# Substitutions in a minibinder against Mini-ribonuclease 3

The target is Mini-ribonuclease 3 from Clostridium.

Target sequence: METGLNAFKEALHLKHVEAGEYSPLALAYIGDAVYELAIRTLVMNRGNMQVNKMHKKTANLVKADAQARFYLLLEEELTDAEKTAYRRGRNAKSFTMPKHATMKDYRMATGFEALMGYLYLTEQFDRMAELLGKGLEQMGELISL

Starting binder: DRRFDRVYRRFRDEIEEAGAERVEYEEDDDGEAFLLFYARRDGEWDLLAYADVNKNELDVFDDQ

Every structure and every effect on binding described here comes from a computational prediction, with nothing measured in the lab.

## Strands 2 and 3 and the C-terminal loop

The predicted outcome for R41V is a wash against the starting binder, which remains the template, meaning the best design so far. On strand 2, the binder's Arg41 rests against the target's Arg87, putting like charges close together. Valine removes both the packing and the repulsion, which may cancel out. Elsewhere, the binder's tail gains backbone hydrogen bonds, while its Asp46 loses a salt bridge to the target's Arg90.

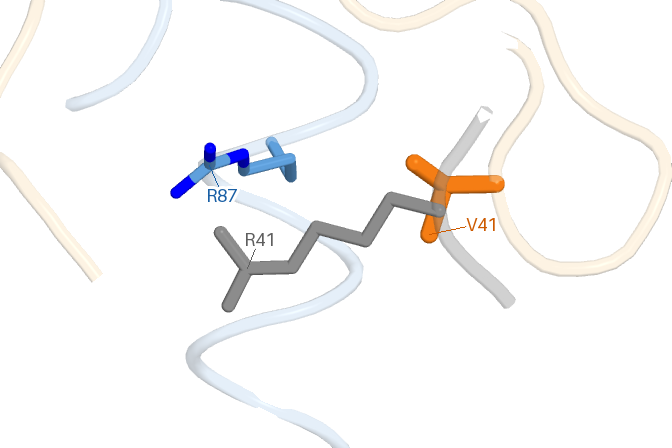
R41V beside the target's Arg87, with the old side chain in gray, the new one in orange and target residues in blue. Only one of the repeated predictions is pictured each time, with dashes for its possible hydrogen bonds; a bond that most other predictions lack is treated as absent in the text.

F61E yields a binder predicted to grip the target far less firmly than the template does. In the binder's C-terminal loop, Phe61 nestles against the target's Arg90, Lys104, Arg107 and Met108. With glutamate there, the binder cannot be placed reliably. An acid might seem to suit such basic neighbors, but arginine and lysine also have long hydrocarbon stems, and these probably join the methionine in forming a seat for the ring.

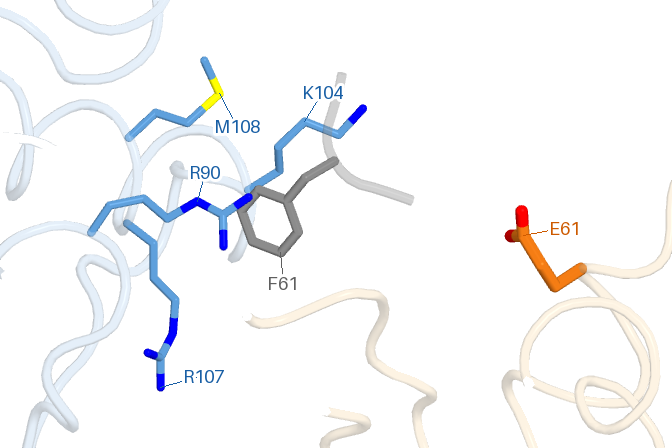
F61E, laid onto the earlier design's pose, with the target's Arg90, Lys104, Arg107 and Met108.

Modelled binding deteriorates after L47Y. On strand 3, the binder's Leu47 makes backbone hydrogen bonds with the target's Arg90 and Asn91 and leans on its Arg107. Tyrosine keeps all of this and adds packing against Asn91. However, the binder's Val60 loses its backbone hydrogen bond to target Lys104, and its Asp63 loses a salt bridge to target Arg87. The larger ring may unsettle the tail enough to outweigh new packing here and elsewhere.

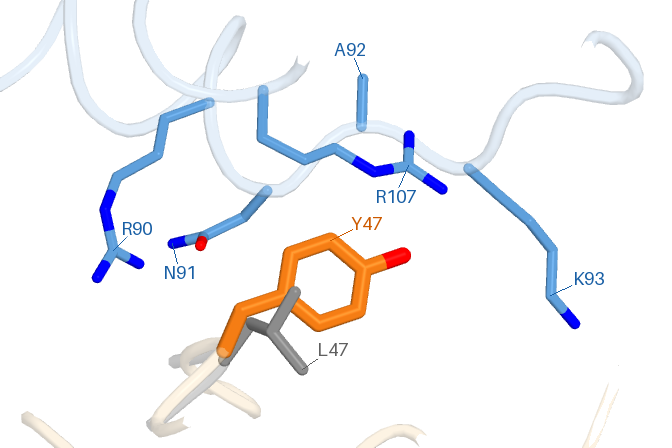
L47Y with the target's Arg90, Asn91, Ala92, Lys93 and Arg107.

## Strands 1 and 2 and the target's loop

Relative to the template, E26D makes the predicted interaction neither stronger nor weaker. The binder's Glu26, on strand 1, lies against the target's Lys93, whereas the shorter aspartate has no lasting contact. That packing seems to be worth little.

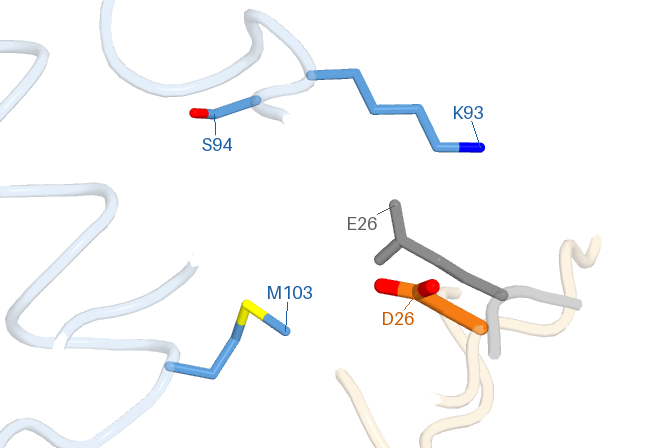
E26D with the target's Lys93, Ser94 and Met103.

For E26Q, the computed outcome is also a wash. Glutamine trades the contact with target Lys93 for a hydrogen bond to the backbone of target Ser94 and packing against target Met97. The negative charge appears dispensable, but the template keeps Glu26.

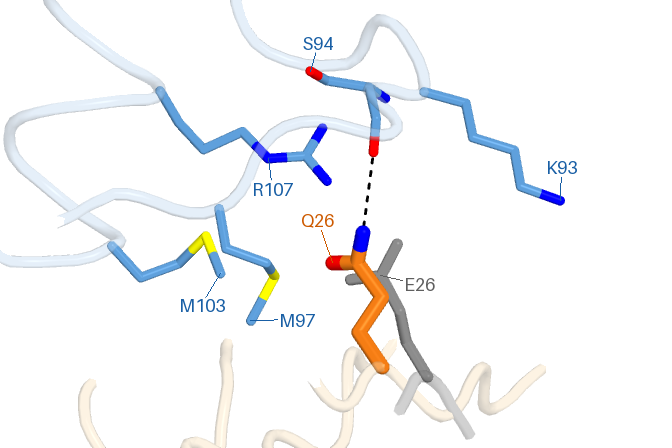
E26Q with the target's Lys93, Ser94, Met97, Met103 and Arg107.

F34Y gives a design expected to hold the target about as firmly as the template. On strand 2 of the binder, either ring lies against the target's Met97 and Met103. Methionines pair well with aromatic faces, and the added hydroxyl finds no partner on the target. Phe34 stays.

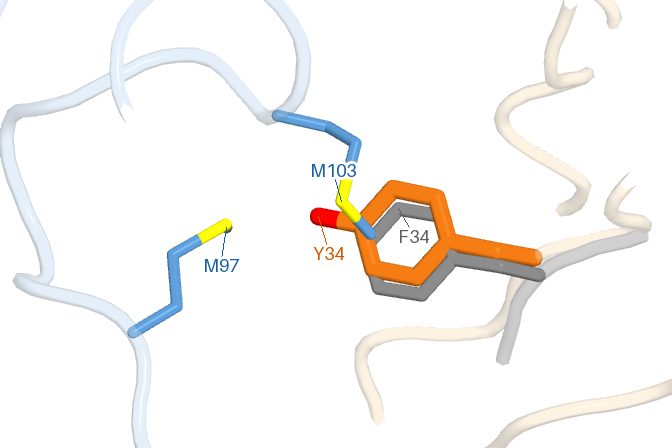
F34Y with the target's Met97 and Met103.

Predicted binding improves after Y38W, and this design becomes the template. The binder's Tyr38, on strand 2, has no consistent contact with the target, but tryptophan reaches the target's Asn91. The broader ring plausibly covers surface that tyrosine leaves open. The binder's Asp63 also settles against target Tyr71, while its Arg41 stops packing against target Arg87.

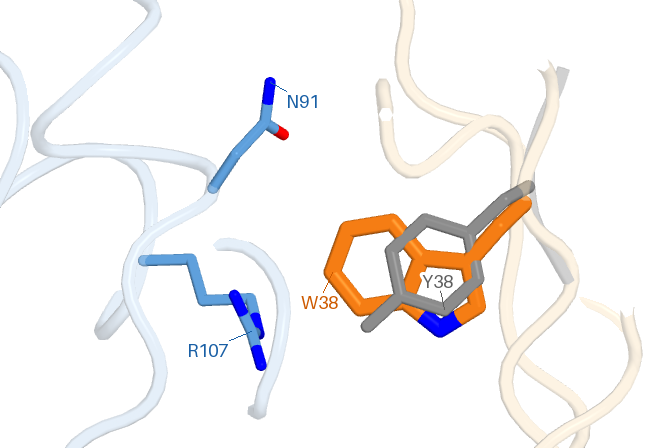
Y38W with the target's Asn91 and Arg107.

Against this template, E24K leaves the modelled interaction about as strong and is not kept. The binder's Glu24, on strand 1, only grazes the target's Lys93, and lysine makes no stable contact, which may be why a charge reversal passes unnoticed. In the binder's tail, Gln64 gains a hydrogen bond to target Lys83 as Asp63 leaves target Tyr71.

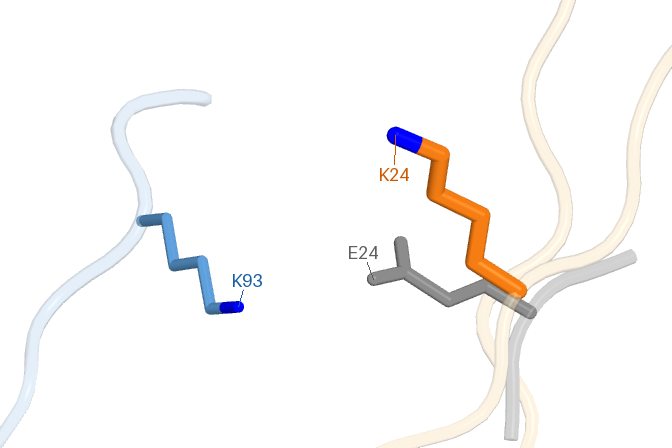
E24K with the target's Lys93.

## The C-terminal loop and the strand 1 region

The predicted outcome for F61L is a large loss against the template. Leucine is hydrophobic, yet when it replaces the binder's Phe61 against the target's Arg90, Lys104, Arg107 and Met108, no dependable binding pose emerges. Together with F61E, this suggests that the site needs the size or flat face of an aromatic ring, which can also interact favorably with nearby positive charges.

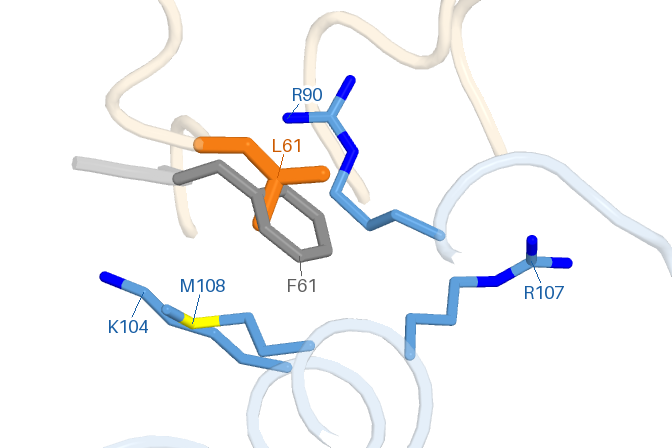
F61L with the target's Arg90, Lys104, Arg107 and Met108.

D28Q yields a binder computed to grip more firmly, so it joins Y38W in the template. On strand 1, the binder's Asp28 has no regular partner, while glutamine brushes the target's loop at Phe95, Thr96 and Met97. The binder's Arg41 also regains its packing against target Arg87. A longer, neutral side chain may suit this uncharged stretch, though such light contacts do not fully explain the gain.

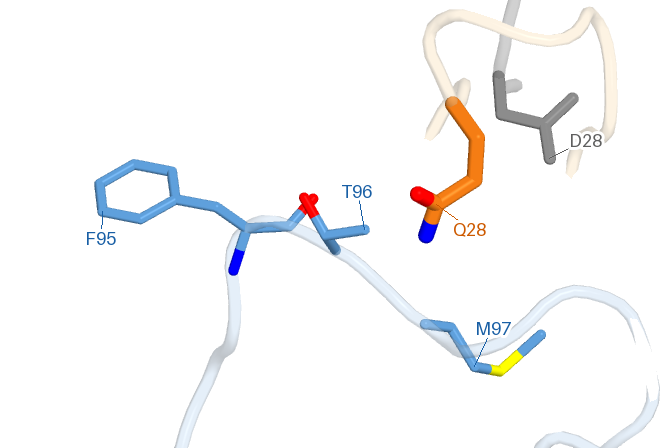
D28Q with the target's Phe95, Thr96 and Met97.

Expected binding deteriorates sharply after Q64V. The binder's last residue, Gln64, makes backbone hydrogen bonds with the target's Tyr71, Glu75 and Arg87 and rests against Glu75. Valine holds none of these, and a new salt bridge from binder Asp62 to target Lys104 does not compensate. A branched, nonpolar residue may keep the chain end from lying where those bonds can form.

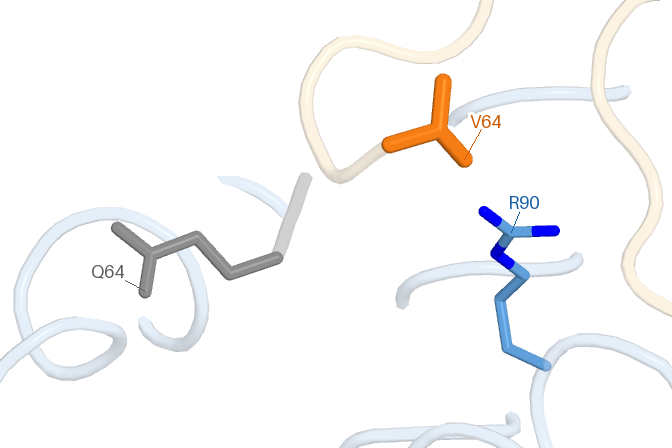
Q64V, with the old binder laid onto the new pose, beside the target's Arg90.

Compared with the template, D30N makes the predicted interaction no stronger and no weaker. Neither aspartate nor asparagine in this binder loop keeps contact with the target, so the charge presumably matters little. Asp30 stays.

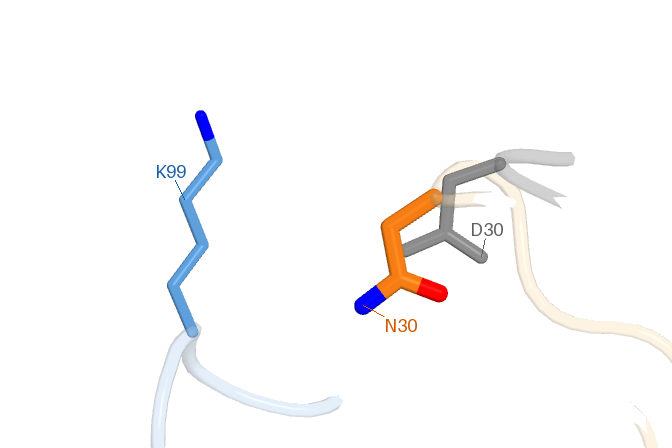
D30N with the target's Lys99.

For E26L, the modelled outcome is a large loss. In the current template, the binder's Glu26 skims the target's Ser94, Met103 and Arg107, while leucine skims only Met103. In the binder's tail, Asp63 loses its hydrogen bond and packing with target Tyr86, and Gln64 loses its backbone hydrogen bond to target Tyr71. Since aspartate and glutamine are tolerated, albeit on an earlier template, polarity may matter more than charge here. The local contacts alone do not explain so large a drop.

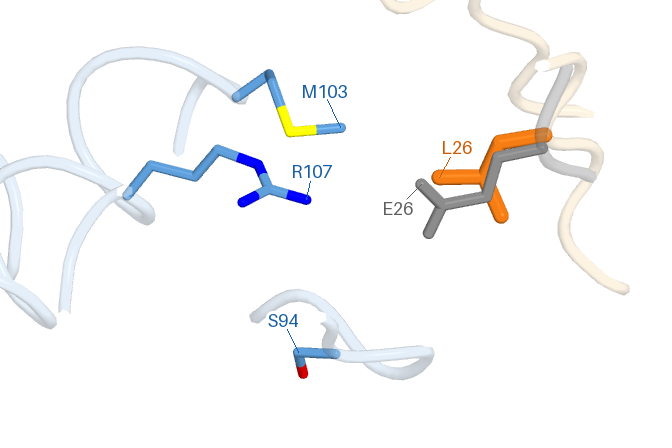
E26L with the target's Ser94, Met103 and Arg107.

## Strand 3 and the target's helices

Y50Q produces a design predicted to hold the target far less firmly than the template. The binder's Tyr50 lies against the target's Met103 and Lys104 and hydrogen bonds to that lysine's backbone. With glutamine, the binder's placement becomes uncertain. Glutamine can still form hydrogen bonds, so the missing ring is the likelier cause.

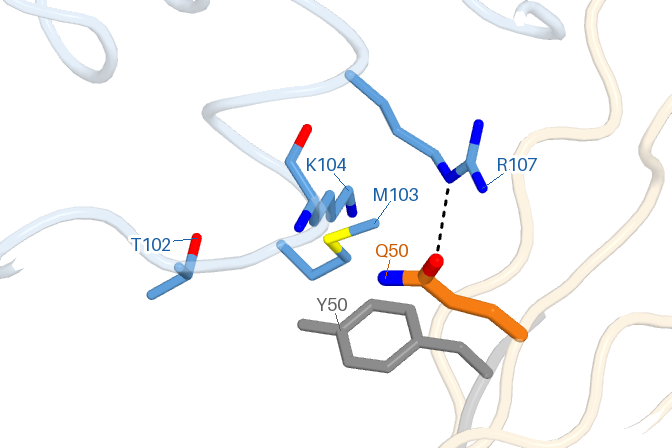
Y50Q with the target's Thr102, Met103, Lys104 and Arg107.

Computed binding deteriorates after D46E. The binder's Asp46 forms salt bridges with the target's Arg87 and Arg90 and a hydrogen bond with its Asn91. Glutamate retains only the bridge to Arg90, and the binder's Arg41 and Asp63 lose contacts with target Arg87 too. The charge is unchanged, so the extra methylene probably carries the carboxylate away from the spot where it reaches all its partners.

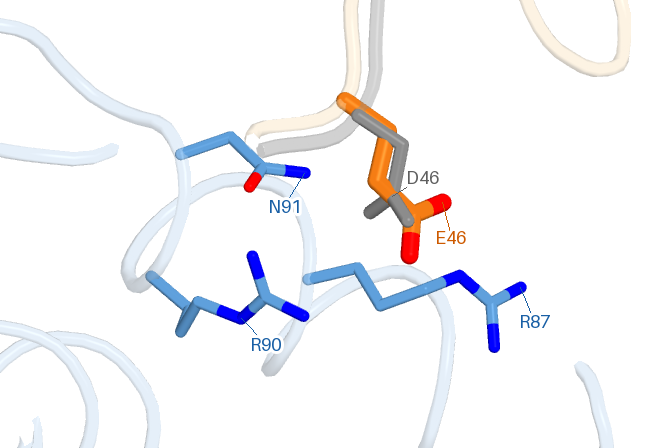
D46E with the target's Arg87, Arg90 and Asn91.

Relative to the template, Y50W makes the predicted interaction stronger, and the substitution is kept. Tryptophan gives up tyrosine's hydrogen bond but still covers the target's Met103 and Lys104, supporting the idea that aromatic surface is what counts. Changes elsewhere may contribute: binder Glu44 gains a salt bridge and packing with target Arg88, and binder Asp62 meets target Leu72. Meanwhile, the binder's Asp63 loses its bridge to target Arg87, and its Gln64 loses the backbone bond to target Tyr71.

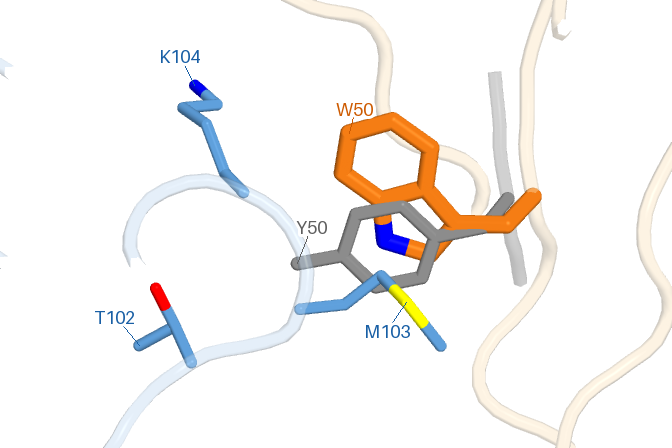
Y50W with the target's Thr102, Met103 and Lys104.

## The whole interface

The best design carries D28Q, Y38W and Y50W, and is predicted to bind far better than the starting binder, with a confidently modelled interface.

Final binder: DRRFDRVYRRFRDEIEEAGAERVEYEEQDDGEAFLLFWARRDGEWDLLAWADVNKNELDVFDDQ

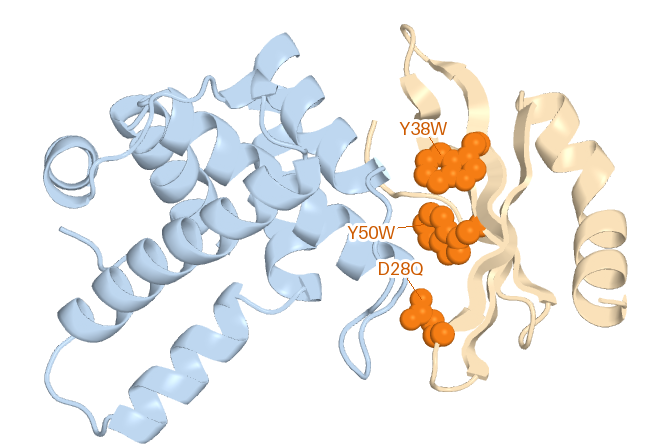
The final complex, with the target in pale blue, the binder in pale orange and side chains that differ from the start as orange spheres.

The predictions favor aromatic rings against this target's helices: phenylalanine at binder position 61, tryptophan at 50 over target Met103 and Lys104, and tryptophan at 38 against target Asn91. They also favor the short acid Asp46 facing target Arg87 and Arg90, leucine at 47 where backbone hydrogen bonds join the chains, and glutamine at 64 to secure the tail. Beside the target's loop, they prefer glutamine at binder position 28 and a polar residue at 26, while positions 24, 30, 34 and 41 tolerate the substitutions tried.

On the same predictions, avoid removing the binder's rings at 50 or 61, putting aliphatic residues at 26 or 64, enlarging Leu47 to tyrosine, or lengthening Asp46. Although this face of the target is rich in positive charge, it appears to reward an acid only where the shape also fits.